Student: A phenylalanine sits beside a leucine in a loop of this site, which is otherwise mostly helical. The target is an ACB domain-containing protein from Diversispora, and the starting design is an 89-residue minibinder.

Target: MAQDLFKQAGDNFTALVSSANVSNEDQLKAYGWYKQATVGDASSTRPTGLFSKETAKWDAWFERKGKSQDEAKQEYINWVNELRVKYA

Starting design: MSFKEEIAKLADEYADGKLKSEADVDEFVKKVFEIYKKHKKKGEVSKEEFLKVLDAIYDFLKDWLEVLRGENIAKKLKKELEELKKEVQ

Computed backbone of the complex, before any changes:
Amino acid sequence: MAQDLFKQAGDNFTALVSSANVSNEDQLKAYGWYKQATVGDASSTRPTGLFSKETAKWDAWFERKGKSQDEAKQEYINWVNELRVKYA
Amino acid sequence: MSFKEEIAKLADEYADGKLKSEADVDEFVKKVFEIYKKHKKKGEVSKEEFLKVLDAIYDFLKDWLEVLRGENIAKKLKKELEELKKEVQ
């Protein structure tokens, strides 16, 4: 049941970013919750590298460190629902 | 613009939603190779540096694509970048 809603939110988010110009900030927040939900805590080693968005992705994920995977799934679902309204 | 700066700008642009289909991946990889050939002709990048940059491109984009565009696009990118690595070796 919760797994089905999470997958549906992922499908809905993918469709949304295909049809709308979802801001980088909004996408990063979705990314952060998704990674926390599917992997758990980010590594404590902040990446440095060639691409400017690489650290932003890690920062978004690391910001959610300590949230349970179930909590992160619910937050992801909530965020995608908010984005669907925002970009309607 | 340096080789690395051009590549980073291109990858950032494509991370911002331009990698939606397999055709977009093909276009991206073609542009990466064009930038490499331009800078290699001018002696500004080595084959060894380019191979490392291709790995960095994939590491940067894979999680983003898997989360936002689906696993199939990420797999297509990996395949095309590996083929390009073989081409230049």

How do they meet?

Tutor: The binder's first and third helices gather around that loop, at the target's Leu50 and Phe51. Further along the third helix, the binder's Trp64, Val67 and Leu68 cover a helical patch including the target's Phe13, Gln27 and Tyr31. All structures and changes in binding here are computed, not measured. Each mutant is built on and compared with the best design so far, the incumbent.

Student: Characterise the effect of K20N/V67D/L68A/E71K on binding.

Tutor: Predicted binding suffers badly, and no reliable pose emerges. In the incumbent, Val67 rests on the target's Tyr31 and Tyr34, Leu68 on Phe13 and Gln27, and Lys20 hydrogen-bonds to the backbone of Ser18. Putting charge against aromatic rings while shortening the leucine is plausibly costly, but no mutation is isolated.

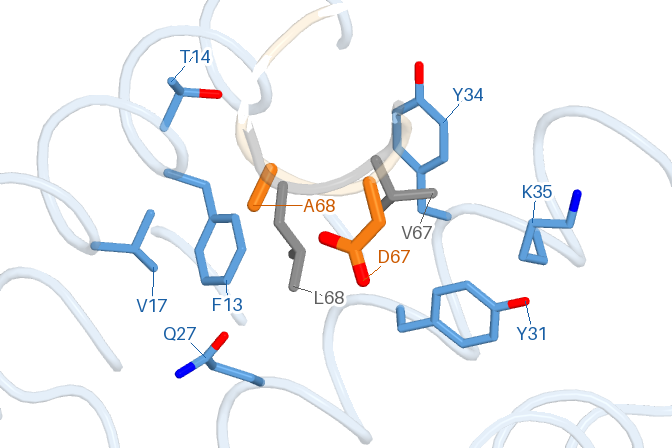
V67D and L68A, laid onto the earlier pose near the target's Phe13, Tyr31 and Tyr34, with old side chains gray, new ones orange and target residues blue. Here and below, any dashes link polar atoms that lie close in one sampled model; the text follows the consensus of the predictions, so the two can differ.

Student: Tell me what D12E does to affinity.

Tutor: The model leaves it about unchanged, so the incumbent stays. On the first helix, Asp12 already hydrogen-bonds to the target's Ser52 and lies against Lys53. Glutamate keeps those contacts and reaches the backbone of both residues, without a clear advantage.

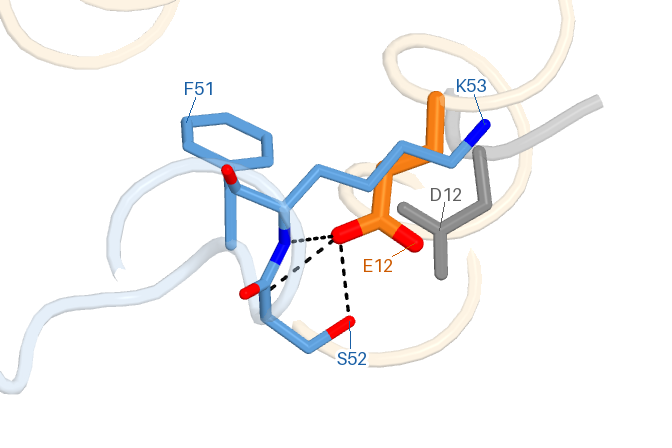
D12E beside the target's Phe51, Ser52 and Lys53.

Student: How does R69W change affinity?

Tutor: It probably changes little, and is not kept. Arg69, in a binder loop, only grazes the target's Thr14, Val17 and Gln27. Tryptophan settles against Val17 and Ser18, so added contact at this edge need not help.

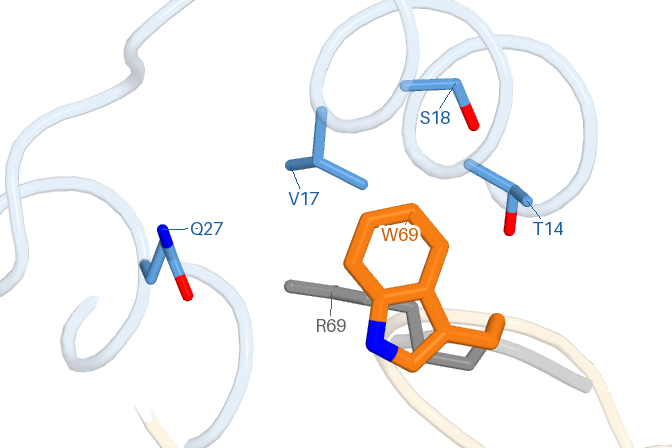
R69W near the target's Thr14, Val17, Ser18 and Gln27.

Student: With A8W, would the binder hold on more firmly?

Tutor: No, less firmly in the prediction, and without a dependable pose. Ala8, on the first helix, sits against the target's Leu50. An indole ring may be too large for a place where helix and loop approach closely.

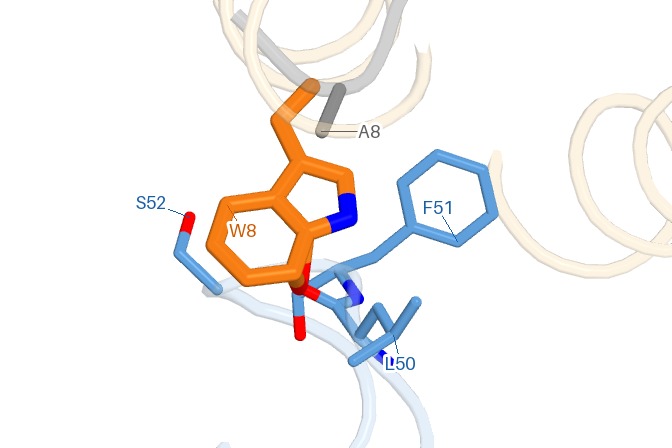
A8W beside the target's Leu50, Phe51 and Ser52.

Student: What effect does D12L have on binding?

Tutor: Computed binding suffers greatly, and the pose becomes uncertain. Leucine is close to aspartate in size, but its side chain cannot hydrogen-bond to the target's Ser52. Since glutamate is tolerated, the position seems to need a polar acceptor.

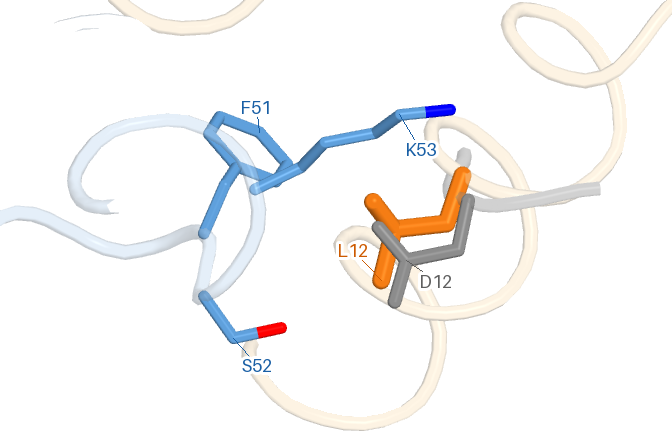
D12L next to the target's Phe51, Ser52 and Lys53.

Student: Tell me what D63L does to affinity.

Tutor: It lowers predicted affinity, leaving no trustworthy pose. Asp63, on the third helix, forms a salt bridge with the target's Lys35. Leucine cannot pair with that charge, which likely explains the loss.

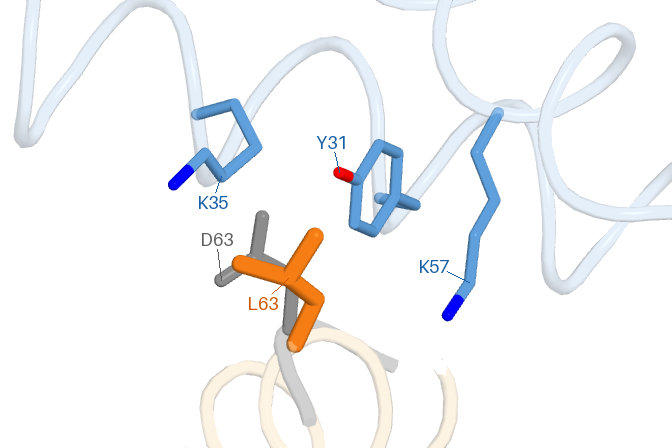
D63L among the target's Tyr31, Lys35 and Lys57.

Student: How does L68M change affinity?

Tutor: It probably raises it, and this mutant becomes the incumbent. Methionine meets the same target residues as leucine, Phe13 and Gln27, while the binder's Asp12 gains a hydrogen bond to the backbone of Ser52. A flexible, unbranched chain may fit better, though the local contacts don't show why.

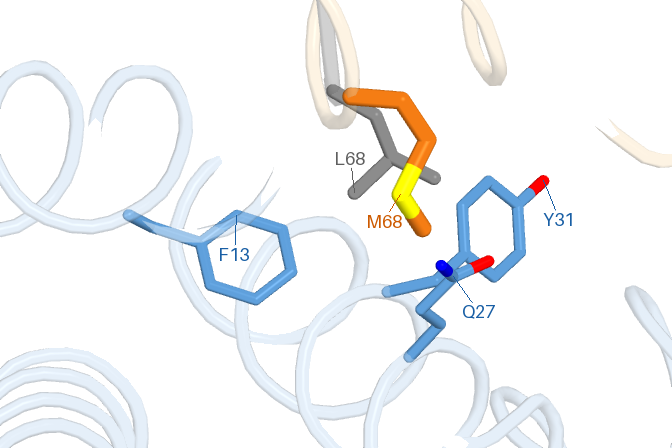
L68M by the target's Phe13, Gln27 and Tyr31.

Student: With D12E on this incumbent, would the grip be firmer?

Tutor: Yes, the model has it firmer, and Glu12 is carried forward. Aspartate hydrogen-bonds to the target's Ser52 and its backbone; the longer glutamate also reaches the backbone of Lys53. The binder's Ala8 now meets Phe51, and Trp64 meets Lys53. The same mutation was neutral earlier, so its value seems to depend on the background.

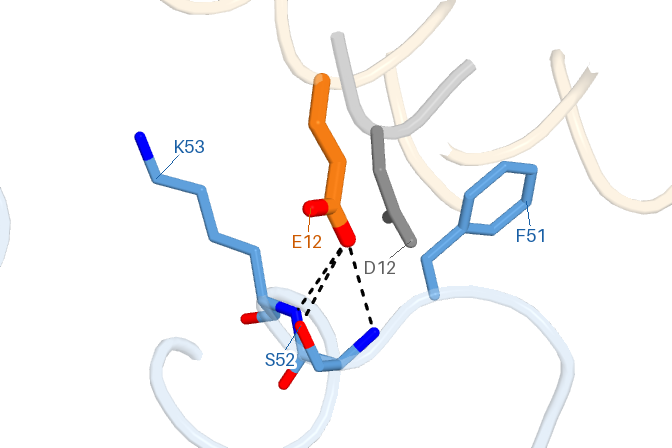
D12E in the Met68 design, with the target's Phe51, Ser52 and Lys53.

Student: Characterise the effect of D16N.

Tutor: Binding is predicted to suffer severely. Asp16, in a binder loop, only brushes the target's Lys53, and asparagine brushes Lys53 and Asn24, so contacts explain little. Aspartate forms a salt bridge with that lysine in the starting design, and its charge may still matter.

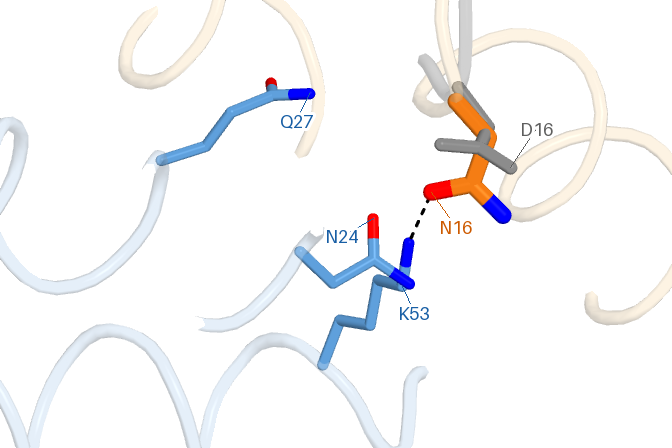
D16N near the target's Asn24, Gln27 and Lys53.

Student: Tell me what A11Y does to affinity.

Tutor: It lowers computed affinity sharply. Tyrosine keeps this first-helix position against the target's Phe51 and adds a hydrogen bond to Glu54. However, the binder's Phe60 loses its packing on Lys53 and Lys57, and Asp63 its hydrogen bond to Tyr31. In this background, the ring may disturb the third helix.

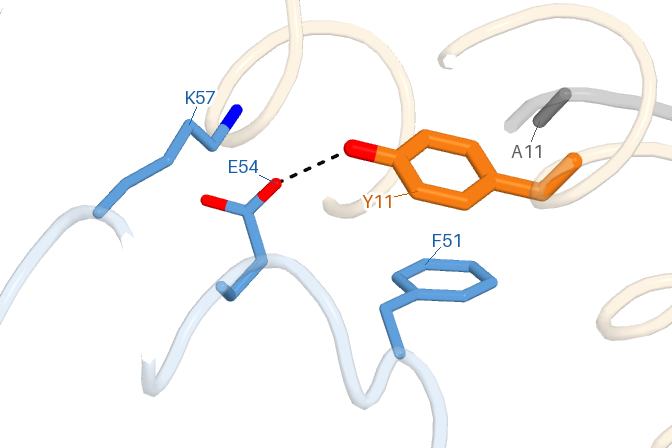
A11Y with the target's Phe51, Glu54 and Lys57.

Student: How does I7M/E12R/A56I/M68Y change affinity?

Tutor: It probably lowers it a great deal, and no pose is convincing. Arginine replaces the acceptor serving the target's Ser52 and brings positive charge near Lys53. Tyrosine adds bulk by Phe13, and the other mutations enlarge residues that skim Phe51. Any of them could contribute.

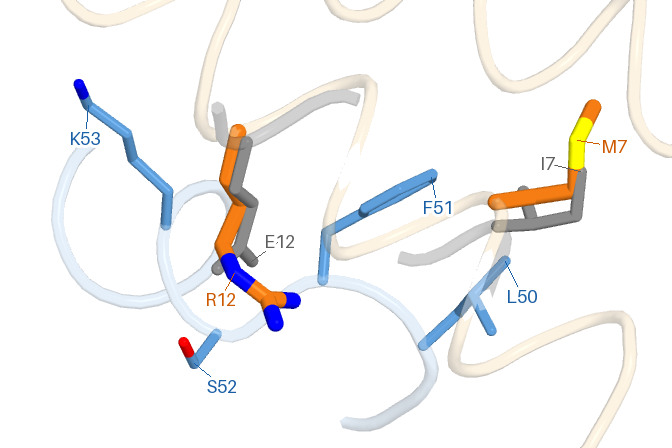
E12R and I7M beside the target's Leu50, Phe51, Ser52 and Lys53.

Student: Would K52E/A56E/F60M/R69T make the binder hold more firmly?

Tutor: Yes, more firmly by prediction, giving a new incumbent. On the third helix, Met60 keeps phenylalanine's packing on the target's Phe51, Lys53 and Glu54, though not on Lys57. The binder's Glu52 makes no lasting contact, Glu56 grazes the target loop, and Thr69 gives up arginine's hydrogen bond to Ser18. Added negative charge may suit this lysine-rich site, but the credit cannot be divided.

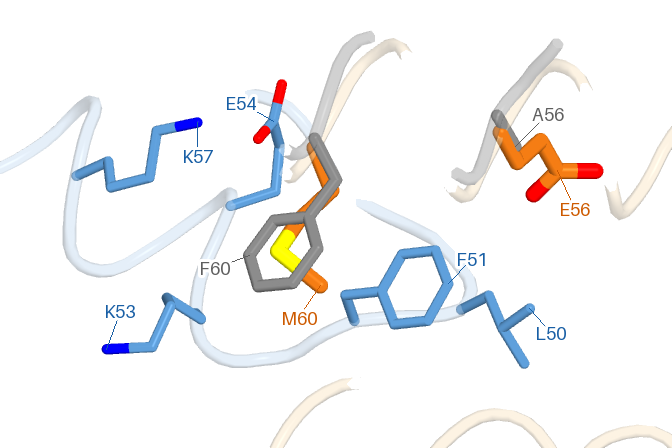
F60M and A56E near the target's Leu50, Phe51, Lys53, Glu54 and Lys57.

Student: What is the effect of M60S on binding?

Tutor: Modelled binding suffers heavily. Serine still touches the target's Phe51 and makes a hydrogen bond to Glu54, but loses methionine's packing on Lys53 and Glu54. A small polar group apparently cannot replace the nonpolar bulk of methionine or phenylalanine.

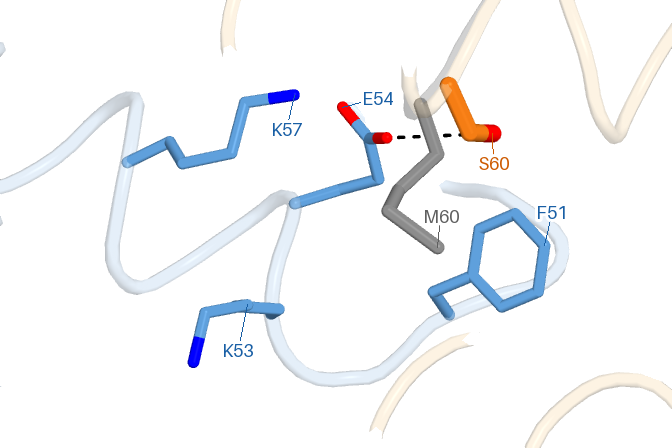
M60S facing the target's Phe51, Lys53, Glu54 and Lys57.

Student: Tell me what A15S/E34K/V67I/M68A does to affinity.

Tutor: It cuts predicted affinity steeply, with no settled pose. In the incumbent, Ala15 lies against the target's Lys53, Val67 against Tyr31 and Tyr34, and Met68 against Phe13 and Gln27; the binder's Glu34 has no steady partner. Alanine at 68 may leave a gap, but it again comes with other mutations.

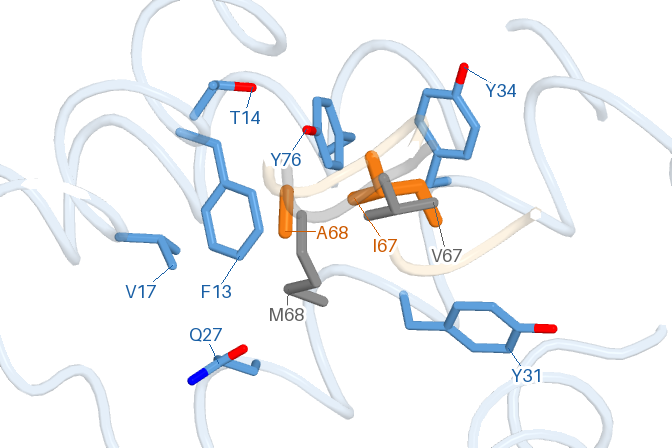
V67I and M68A near the target's Phe13, Gln27, Tyr31 and Tyr34.

Student: How does A11Y/M60F/A74I change affinity?

Tutor: It probably raises it, and all three are carried forward. Tyr11 lies against the target's Phe51 and Lys53 and hydrogen-bonds to Glu54. The restored Phe60 meets Phe51 and Glu54, while the binder's Lys4 and Glu5 gain contacts with the target loop. Tyr11 with Phe60 fared badly before, so the difference presumably involves Glu52, Glu56, Thr69 or Ile74 of the binder, although Ile74 makes no steady target contact.

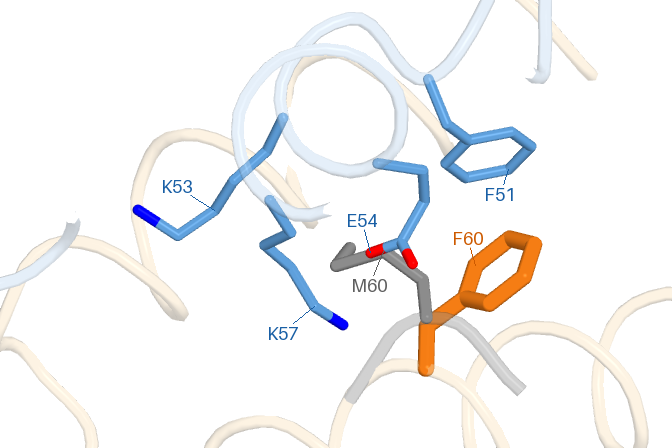
M60F against the target's Phe51, Lys53, Glu54 and Lys57.

Student: With I7V/A8S/E12D/F60I, would the hold be firmer?

Tutor: No, it is expected to be far weaker. Asp12 keeps the hydrogen bond to the target's Ser52 but loses glutamate's bonds to the backbone. Ser8 and Ile60 keep their predecessors' partners, yet Val7 and the binder's Ile57 lose touch with Phe51. The wrap around the loop seems to loosen, with no single cause established.

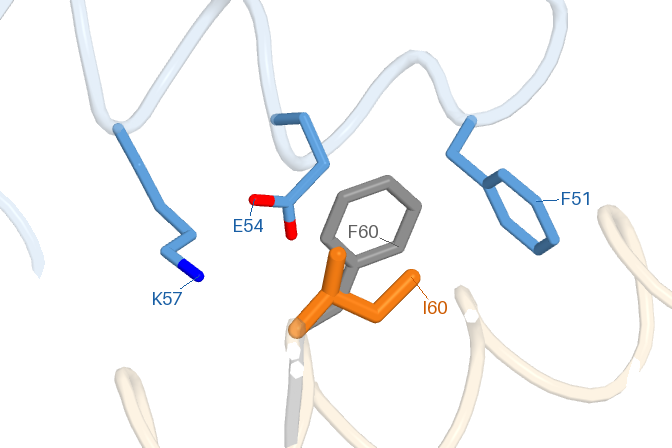
F60I beside the target's Phe51, Glu54 and Lys57.

Student: Characterise the effect of K4R/F60M/D63T.

Tutor: Predicted binding suffers greatly, and the pose is unresolved. The incumbent's Lys4 lies along the target's Leu50 and Phe51, and Asp63 pairs with Lys35 and Lys57 while hydrogen-bonding to Tyr31. Threonine cannot form those salt bridges. That makes it a suspect, as with D63L, but the other mutations may share the blame.

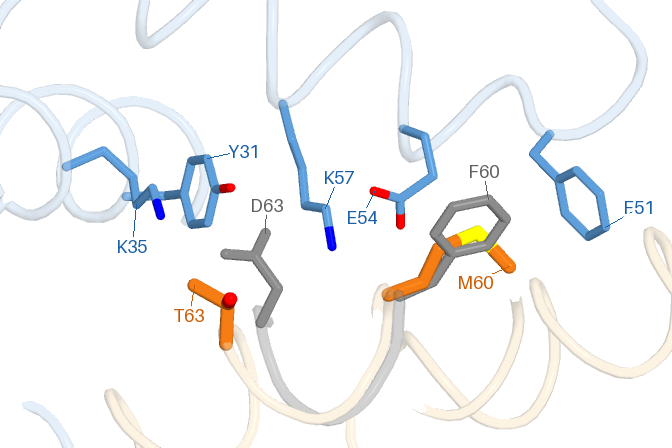
D63T and F60M with the target's Tyr31, Lys35, Phe51, Glu54 and Lys57.

Student: Tell me what F33L does to affinity.

Tutor: Computed affinity stays about the same, and so does the incumbent. Neither side chain at this second-helix position makes steady contact with the target.

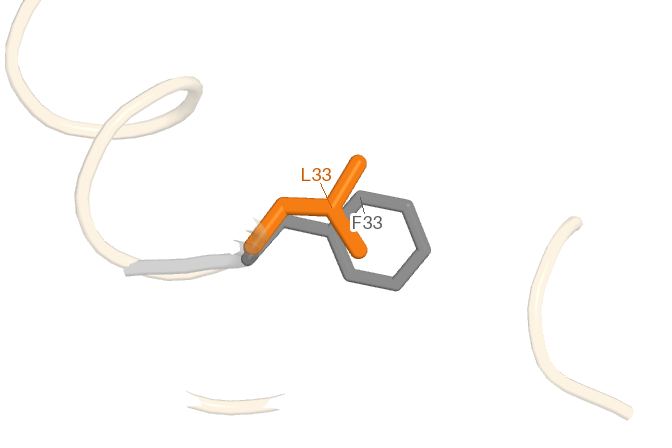
F33L, with no target residue close enough to be drawn.

Student: Which design comes out best?

Tutor: The one carrying A11Y/D12E/K52E/A56E/L68M/R69T/A74I, with Phe60 as at the start. Its predicted binding is far better than the starting design's, and its interface is modelled with confidence.

Final design: MSFKEEIAKLYEEYADGKLKSEADVDEFVKKVFEIYKKHKKKGEVSKEEFLEVLDEIYDFLKDWLEVMTGENIIKKLKKELEELKKEVQ

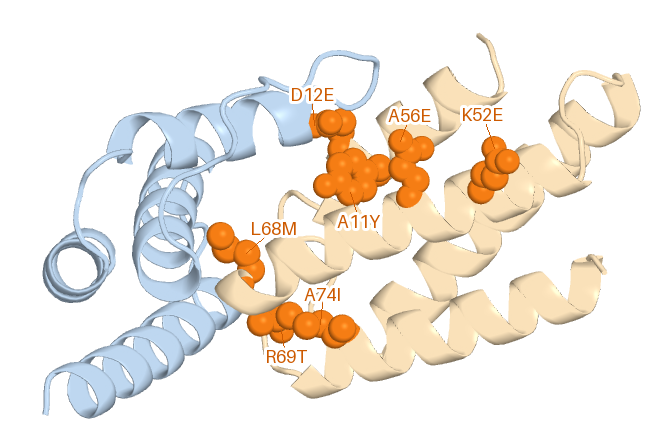
The final complex, with the target pale blue, the binder pale orange and side chains that differ from the start as orange spheres.

Student: So what does this target want from a binder?

Tutor: The predictions favor a close wrap around the target's Leu50 and Phe51, with a small residue at binder position 8, Ile57 alongside, and phenylalanine or methionine at 60. Tyrosine at 11 can reach the target's Glu54, but helps only as part of a suitable combination.

They favor acids near the target's lysines: glutamate at binder position 12 for Ser52 and the Lys53 backbone, aspartate at 16 near Lys53, and aspartate at 63 for Lys35 and Lys57. On the helical patch, they favor methionine at 68 against the target's Phe13 and Gln27, beside the binder's Val67 and Trp64, the latter never varied.

They argue against removing those acidic groups, crowding position 8 or putting a small polar residue at 60, and, less certainly, against alanine at 68. An extra hydrogen bond is a poor trade when it costs packing.